The target was a type II toxin-antitoxin system RelE/ParE family toxin from bacteria.

Target sequence: MTPRYRVEFTRSARKEFERLPAKFRSKVIEALTLLSVNPYSELLQIKKLRGEEHLFRVRLRDHRVVYEIRDKTLVVTVIKIGHRREVYRR

Starting nanobody, numbered sequentially along the chain: DVQLVESGGGSVQAGGSLRLSCAASGRTRSLNTMAWFRQAPGKEREFVVAIYWNVGIRSYADSVKGRFTISVDNAKDTVYLQMNSLKPEDTAVYYCAAGGGFSFEESKMDYWGLGTQVTVSS

All structures and outcomes described here were predicted by computer, and none was measured.

## Candidate 1

The R58K/S103H variant was dropped, as it was predicted to bind worse than the starting design, which served as the first lead. It shortened a basic side chain in CDR2 and put a ring in CDR3. Neither design docked convincingly, so contacts could not explain the loss.

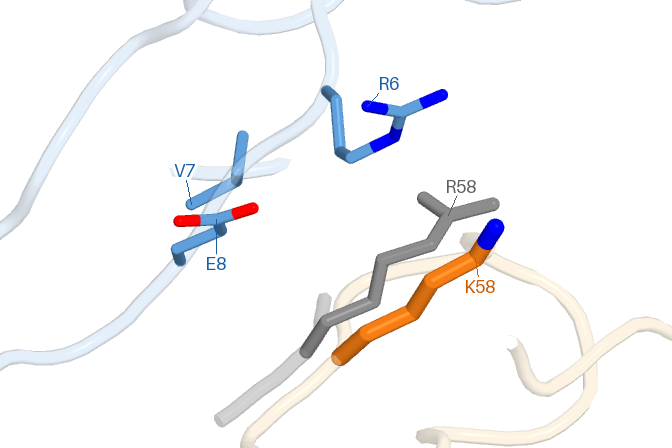
R58K near target Arg6, Val7 and Glu8, with the old side chain gray, the new one orange and target residues blue. Here and below, any dashes link polar atoms that lie close in one sampled model; the text follows the consensus of the predictions, so the two can differ.

## Candidate 2

R58K alone versus the current lead: about equivalent in predicted binding, so it was not kept. Lysine preserved the positive charge, and the pose remained uncertain. By inference, His103 accounted for the previous loss, alone or together with Lys58.

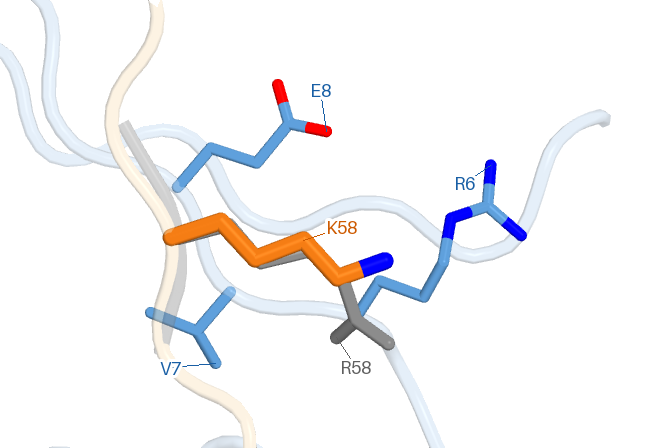
R58K with target Arg6, Val7 and Glu8.

## Candidate 3

Grafting R58W onto the current lead loosened its predicted grip. No reliable pose emerged, but the contrast with lysine suggested that this CDR2 position preferred a flexible, basic side chain to a bulky aromatic one.

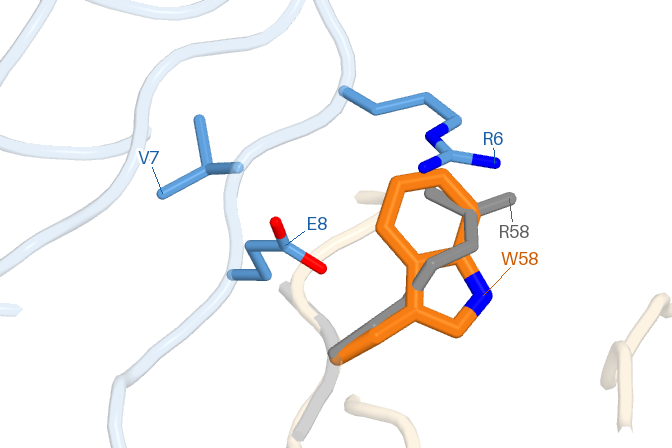
R58W with target Arg6, Val7 and Glu8.

## Candidate 4

The I57L variant was modelled to engage the target less strongly than the current lead. The mutation only moved a branch in a hydrophobic CDR2 side chain. Shape may have mattered, though there were no trustworthy contacts to check.

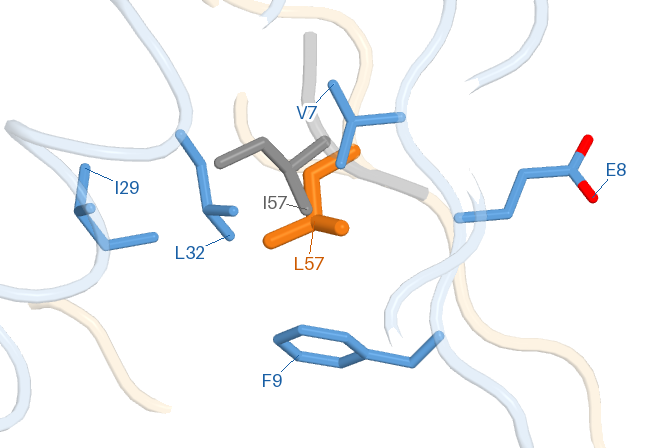
I57L with target Val7, Glu8, Phe9, Ile29 and Leu32.

## Candidate 5

I57K probably meant a loss in predicted affinity. It put a charge in place of a hydrocarbon, again without a dependable pose. Both replacements thus pointed toward keeping the binder's Ile57.

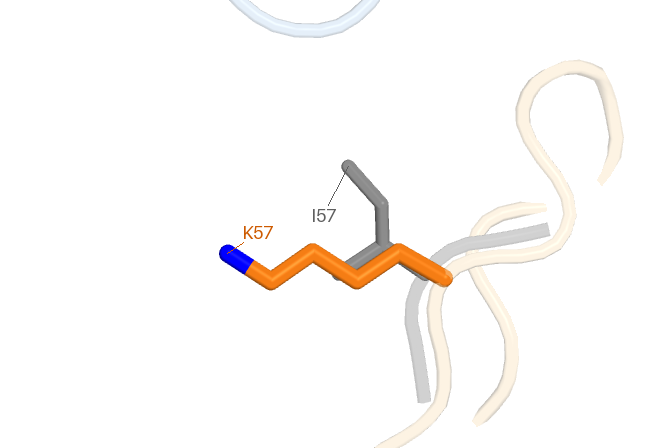
I57K, with the old binder laid onto the new pose and no target residue close enough to draw.

## Candidate 6

Taken alone, S59N was expected to bind less tightly than the current lead. A small CDR2 hydroxyl became a larger amide, but the docking stayed too uncertain to show why that hurt.

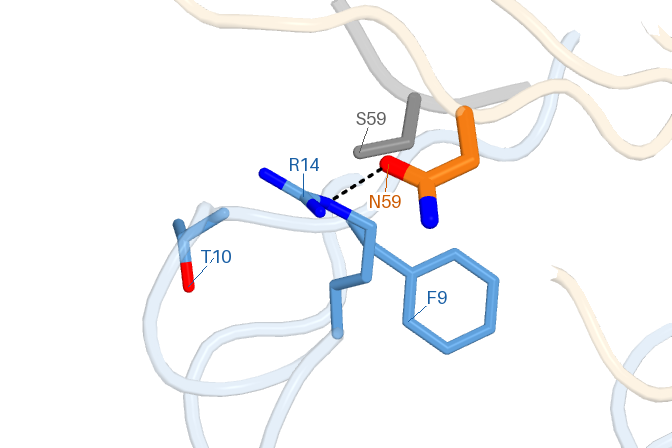
S59N with target Phe9, Thr10 and Arg14.

## Candidate 7

The S103I/F104Y variant was dropped for weaker predicted binding. Both mutations added bulk to CDR3. The pose was still unresolved, and neither could be blamed individually.

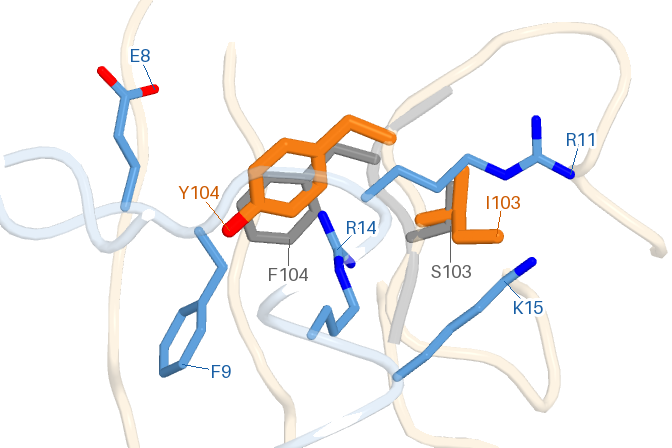
S103I/F104Y near target Glu8, Phe9, Arg11, Arg14 and Lys15, with the old binder laid onto the new pose.

## Candidate 8

F104T versus the current lead: far stronger in the prediction, and it became the new lead. With threonine replacing this CDR3 phenylalanine, the binder settled into a confident pose.

Thr104 packed against the target's helical Arg14 and Glu18 and hydrogen-bonded to both, while its backbone made a further hydrogen bond to Glu18. A hydroxyl can both donate and accept hydrogen bonds, which plausibly suited these oppositely charged neighbors better than a nonpolar ring did.

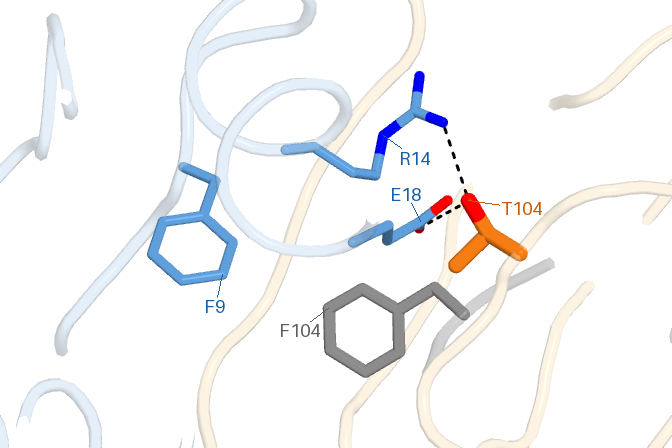
F104T with target Phe9, Arg14 and Glu18.

## Candidate 9

Grafting F102Y onto the current lead left its predicted grip about unchanged, and Phe102 stayed. Either ring at this CDR3 position lay against the target's Phe17, Arg25 and Ile29. The shared aromatic surface apparently did the work, with no benefit from the added hydroxyl.

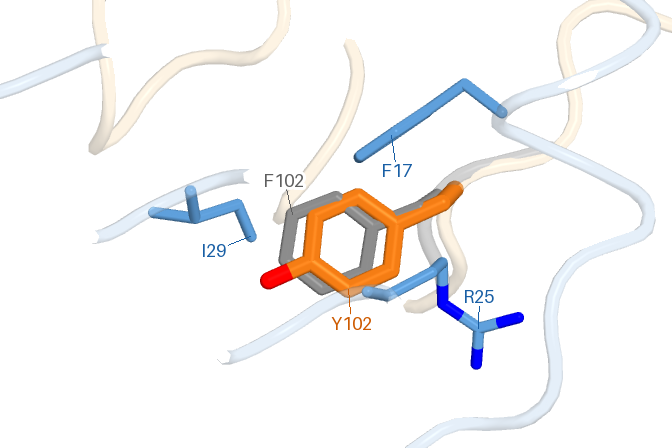
F102Y with target Phe17, Arg25 and Ile29.

## Candidate 10

The G99A variant was predicted to engage the target more strongly than the current lead, and replaced it. Neither residue made lasting contact with the target, so the gain had no direct explanation at the interface. Alanine restricts the backbone more than glycine does and may have steadied CDR3.

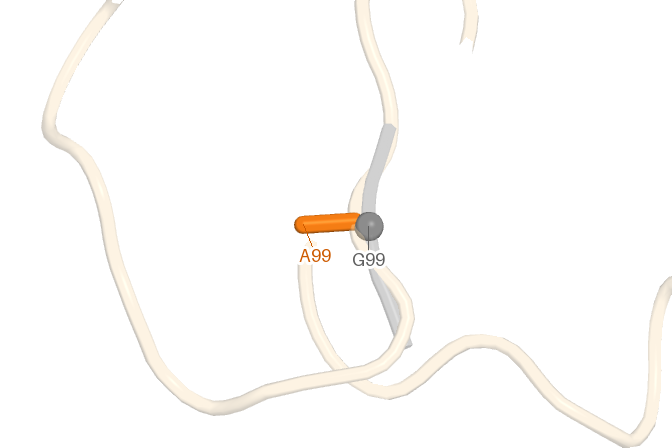
G99A, with no target residue close enough to draw.

## Candidate 11

S59G/F102Y read as a large loss in predicted affinity. The binder's Ser59 had packed against target Phe9 and Arg14, hydrogen-bonding to the backbone of Phe9 and to Arg14. Glycine only grazed them, and the binder's Ile57 also lost its packing against target Glu8.

Tyr102 kept the contacts of Phe102. Since that mutation had been neutral earlier, the missing serine was the likelier cause.

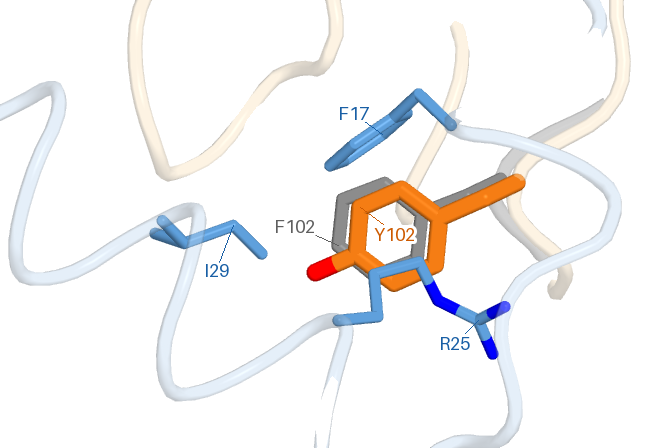
The F102Y half of the pair, with target Phe17, Arg25 and Ile29.

## Candidate 12

Taken alone, T104H was expected to bind far less tightly than the current lead. The confident pose disappeared, along with the binder's modelled hydrogen bonds from Thr104 to target Arg14 and Glu18. Histidine is also polar, so the site seemed to need threonine's compact geometry as well as its polarity.

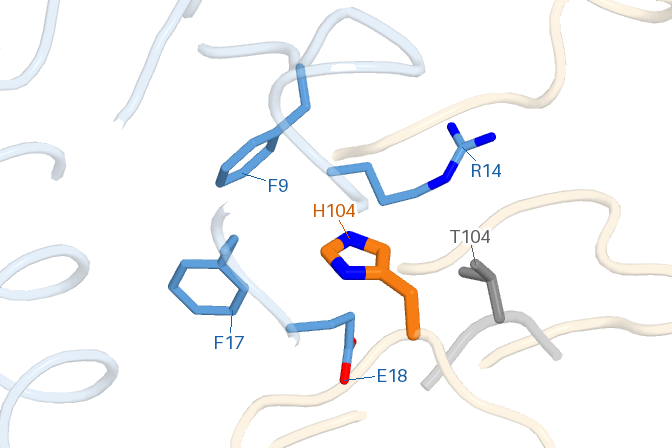
T104H with target Phe9, Arg14, Phe17 and Glu18.

## Candidate 13

The S59R/T104R variant was dropped, with far worse predicted binding. It removed two small hydroxyl side chains that had hydrogen-bonded to target Arg14, and no reliable pose survived. Long, positive replacements could have crowded and repelled that arginine, though their separate effects were unknown.

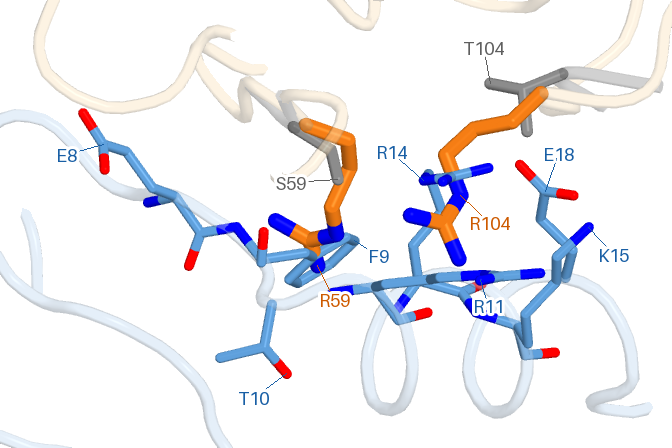
S59R/T104R laid onto the earlier design's pose, near target Phe9, Arg14 and Glu18.

## Candidate 14

S59G alone versus the current lead: far weaker in the model. Glycine gave up serine's hydrogen bonds to the target's Phe9 backbone and Arg14, retaining only a faint touch on Phe9. Removing this side chain was therefore enough for a large loss, probably because it had tied CDR2 to both a strand and a helix of the target.

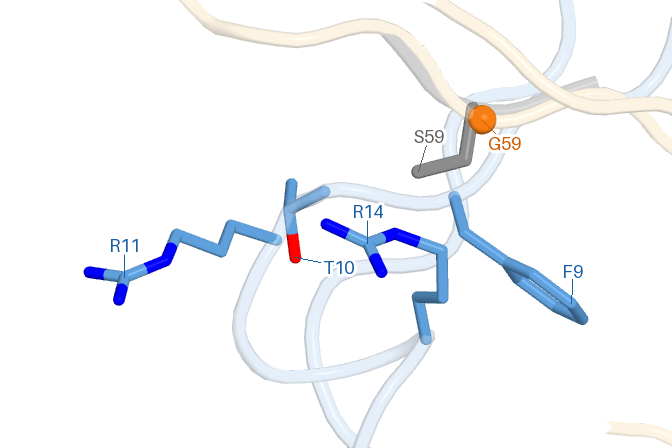
S59G with target Phe9, Thr10, Arg11 and Arg14.

## Candidate 15

Grafting S59Y onto the current lead greatly loosened its predicted grip, and the pose became uncertain. Tyrosine also has a hydroxyl, but holds it much farther from the backbone, presumably too far to reproduce serine's bonds to target Phe9 and Arg14.

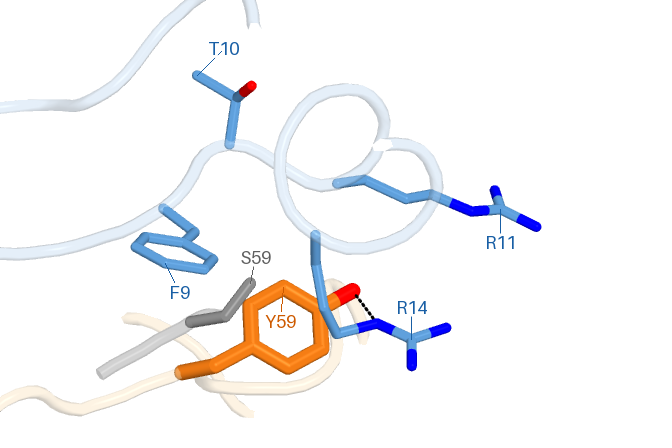
S59Y with target Phe9, Thr10, Arg11 and Arg14.

## Candidate 16

The G56L/S103R variant was computed to engage the target more strongly than the current lead, and both mutations were carried forward. Before and after, binder position 56 in CDR2 only brushed target Val7, and position 103 in CDR3 only brushed target Glu18.

Leucine may have stiffened its loop, or arginine may have been attracted to the glutamate. The contacts established neither explanation, and the credit could not be divided.

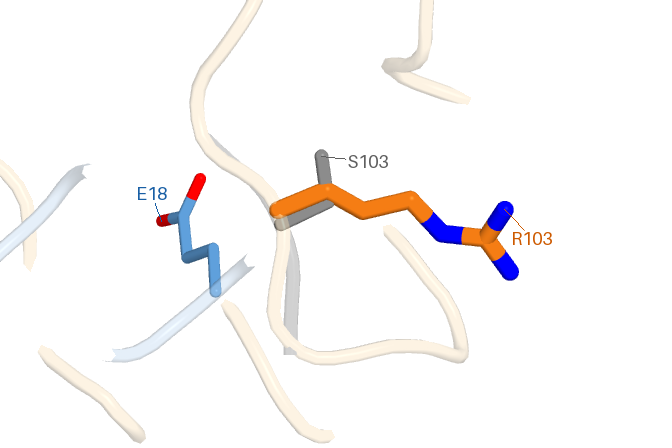
The S103R half of the pair, with target Glu18.

## Candidate 17

Y52M looked like a large loss in predicted affinity. In CDR2, Tyr52 had packed against target Phe9 and Phe17 and hydrogen-bonded to Glu18. Methionine kept the packing but lost the bond. The binder's Ser59 also lost its hydrogen bonds, and its Phe102 stopped packing against target Arg25.

New contacts did not compensate: the backbone of Phe102 bonded to Arg25, while the binder's Arg103 packed against Arg25 and formed a salt bridge with Glu18. Tyrosine's ring and hydroxyl probably helped align the wider interface.

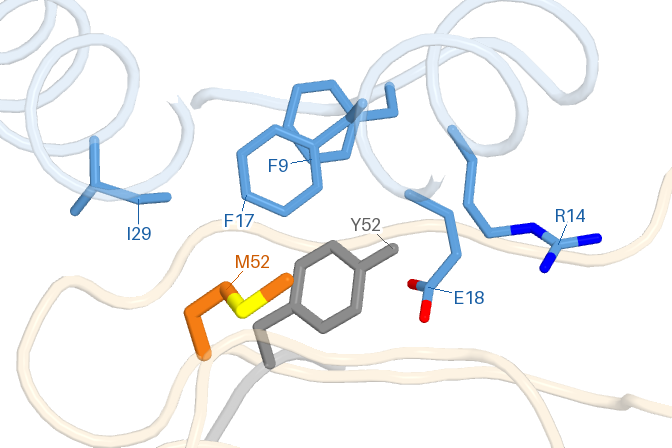
Y52M with target Phe9, Arg14, Phe17, Glu18 and Ile29.

## Candidate 18

Taken as a pair, L56G/T104F was expected to bind far less tightly than the current lead. Both mutations restored starting residues. Binder position 56 still just grazed target Val7. Phe104 packed against target Phe9, Arg14, Phe17 and Glu18 and kept the backbone bond to Glu18, but lacked threonine's side-chain hydrogen bonds.

The binder's Tyr52 lost its packing on Phe9 and its bond to Glu18, and its Ser59 no longer packed against Arg14. Binder Tyr52 and Ile57 gained contact with target Ile29, and Arg103 formed a salt bridge with Glu18. The ring could evidently fit, but seemingly by disturbing the polar network, although L56G may have shared in the loss.

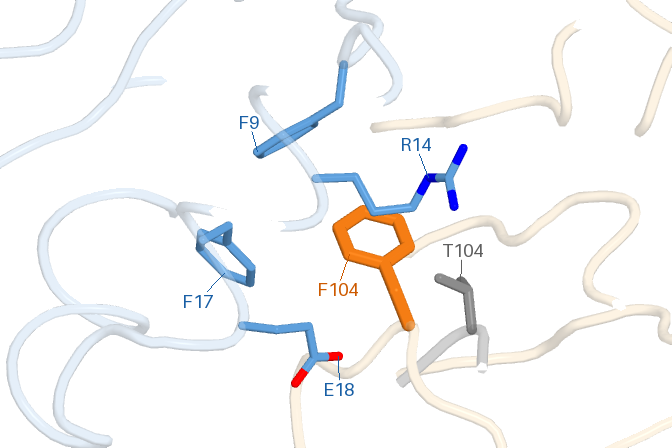
The T104F half of the pair, with target Phe9, Arg14, Phe17 and Glu18.

## Candidate 19

The S59G/F102Y variant, now made on the updated lead, was dropped for far worse predicted binding. Gly59 lacked serine's hydrogen bonds and scarcely reached target Phe9. Tyr102 still rested on target Phe17 and Ile29, but no longer on Arg25. The earlier single mutations pointed to S59G as the main cause.

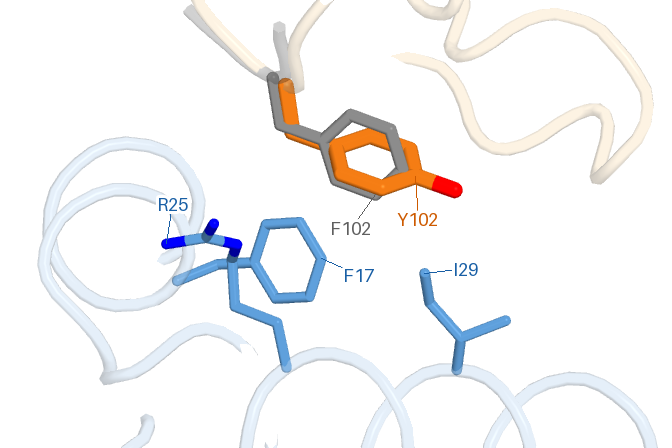
F102Y from this pair, with target Phe17, Arg25 and Ile29.

## The resulting design

The best design overall was candidate 16, carrying G56L/G99A/S103R/F104T. It had a confidently modelled interface and was predicted to bind far better than the starting nanobody.

Final sequence: DVQLVESGGGSVQAGGSLRLSCAASGRTRSLNTMAWFRQAPGKEREFVVAIYWNVLIRSYADSVKGRFTISVDNAKDTVYLQMNSLKPEDTAVYYCAAAGGFRTEESKMDYWGLGTQVTVSS

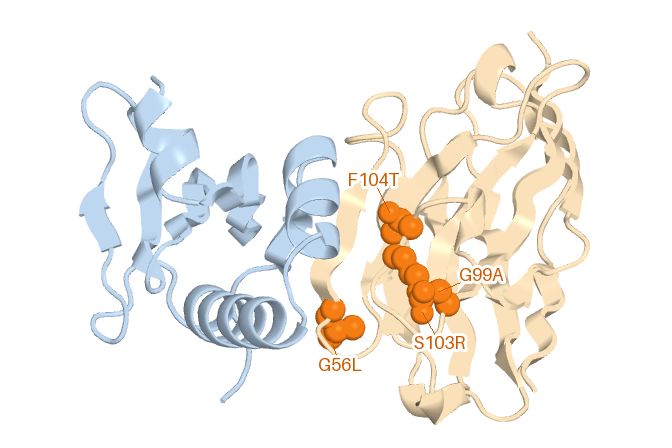
The final complex, with the target pale blue, the binder pale orange and side chains that differ from the start as orange spheres.

## What the predictions favored

Around the target's Arg14 and Glu18, the predictions favored precisely placed hydroxyls: the binder's Thr104 bonded to both, Ser59 to Arg14 and the Phe9 backbone, and Tyr52 to Glu18. The framework's Phe47 added packing against Arg14.

Along the target's strand, the backbone of binder Arg58 paired with those of Val7 and Phe9, while the residue packed against Arg6, and framework Tyr60 lay against Glu8. Position 58 seemed to prefer a basic side chain, though it was varied only before a clear pose existed.

The target's hydrophobic surface was covered by aromatic and branched side chains. Binder Tyr52 met Phe9 and Phe17, Ile57 met Val7, Phe9 and Leu32, and Val55 met Ile29. Phe102 covered Phe17, Arg25 and Ile29, where tyrosine alone did about as well. Ala99 and the Leu56/Arg103 pair were favored despite little or no direct contact.

The predictions argued against removing or enlarging the binder's Ser59, putting a ring or long side chain at 104, exchanging Tyr52 for methionine, or replacing Ile57 with leucine or lysine. Extra packing or a new salt bridge did not make up for losing the hydrogen bonds around target Arg14 and Glu18.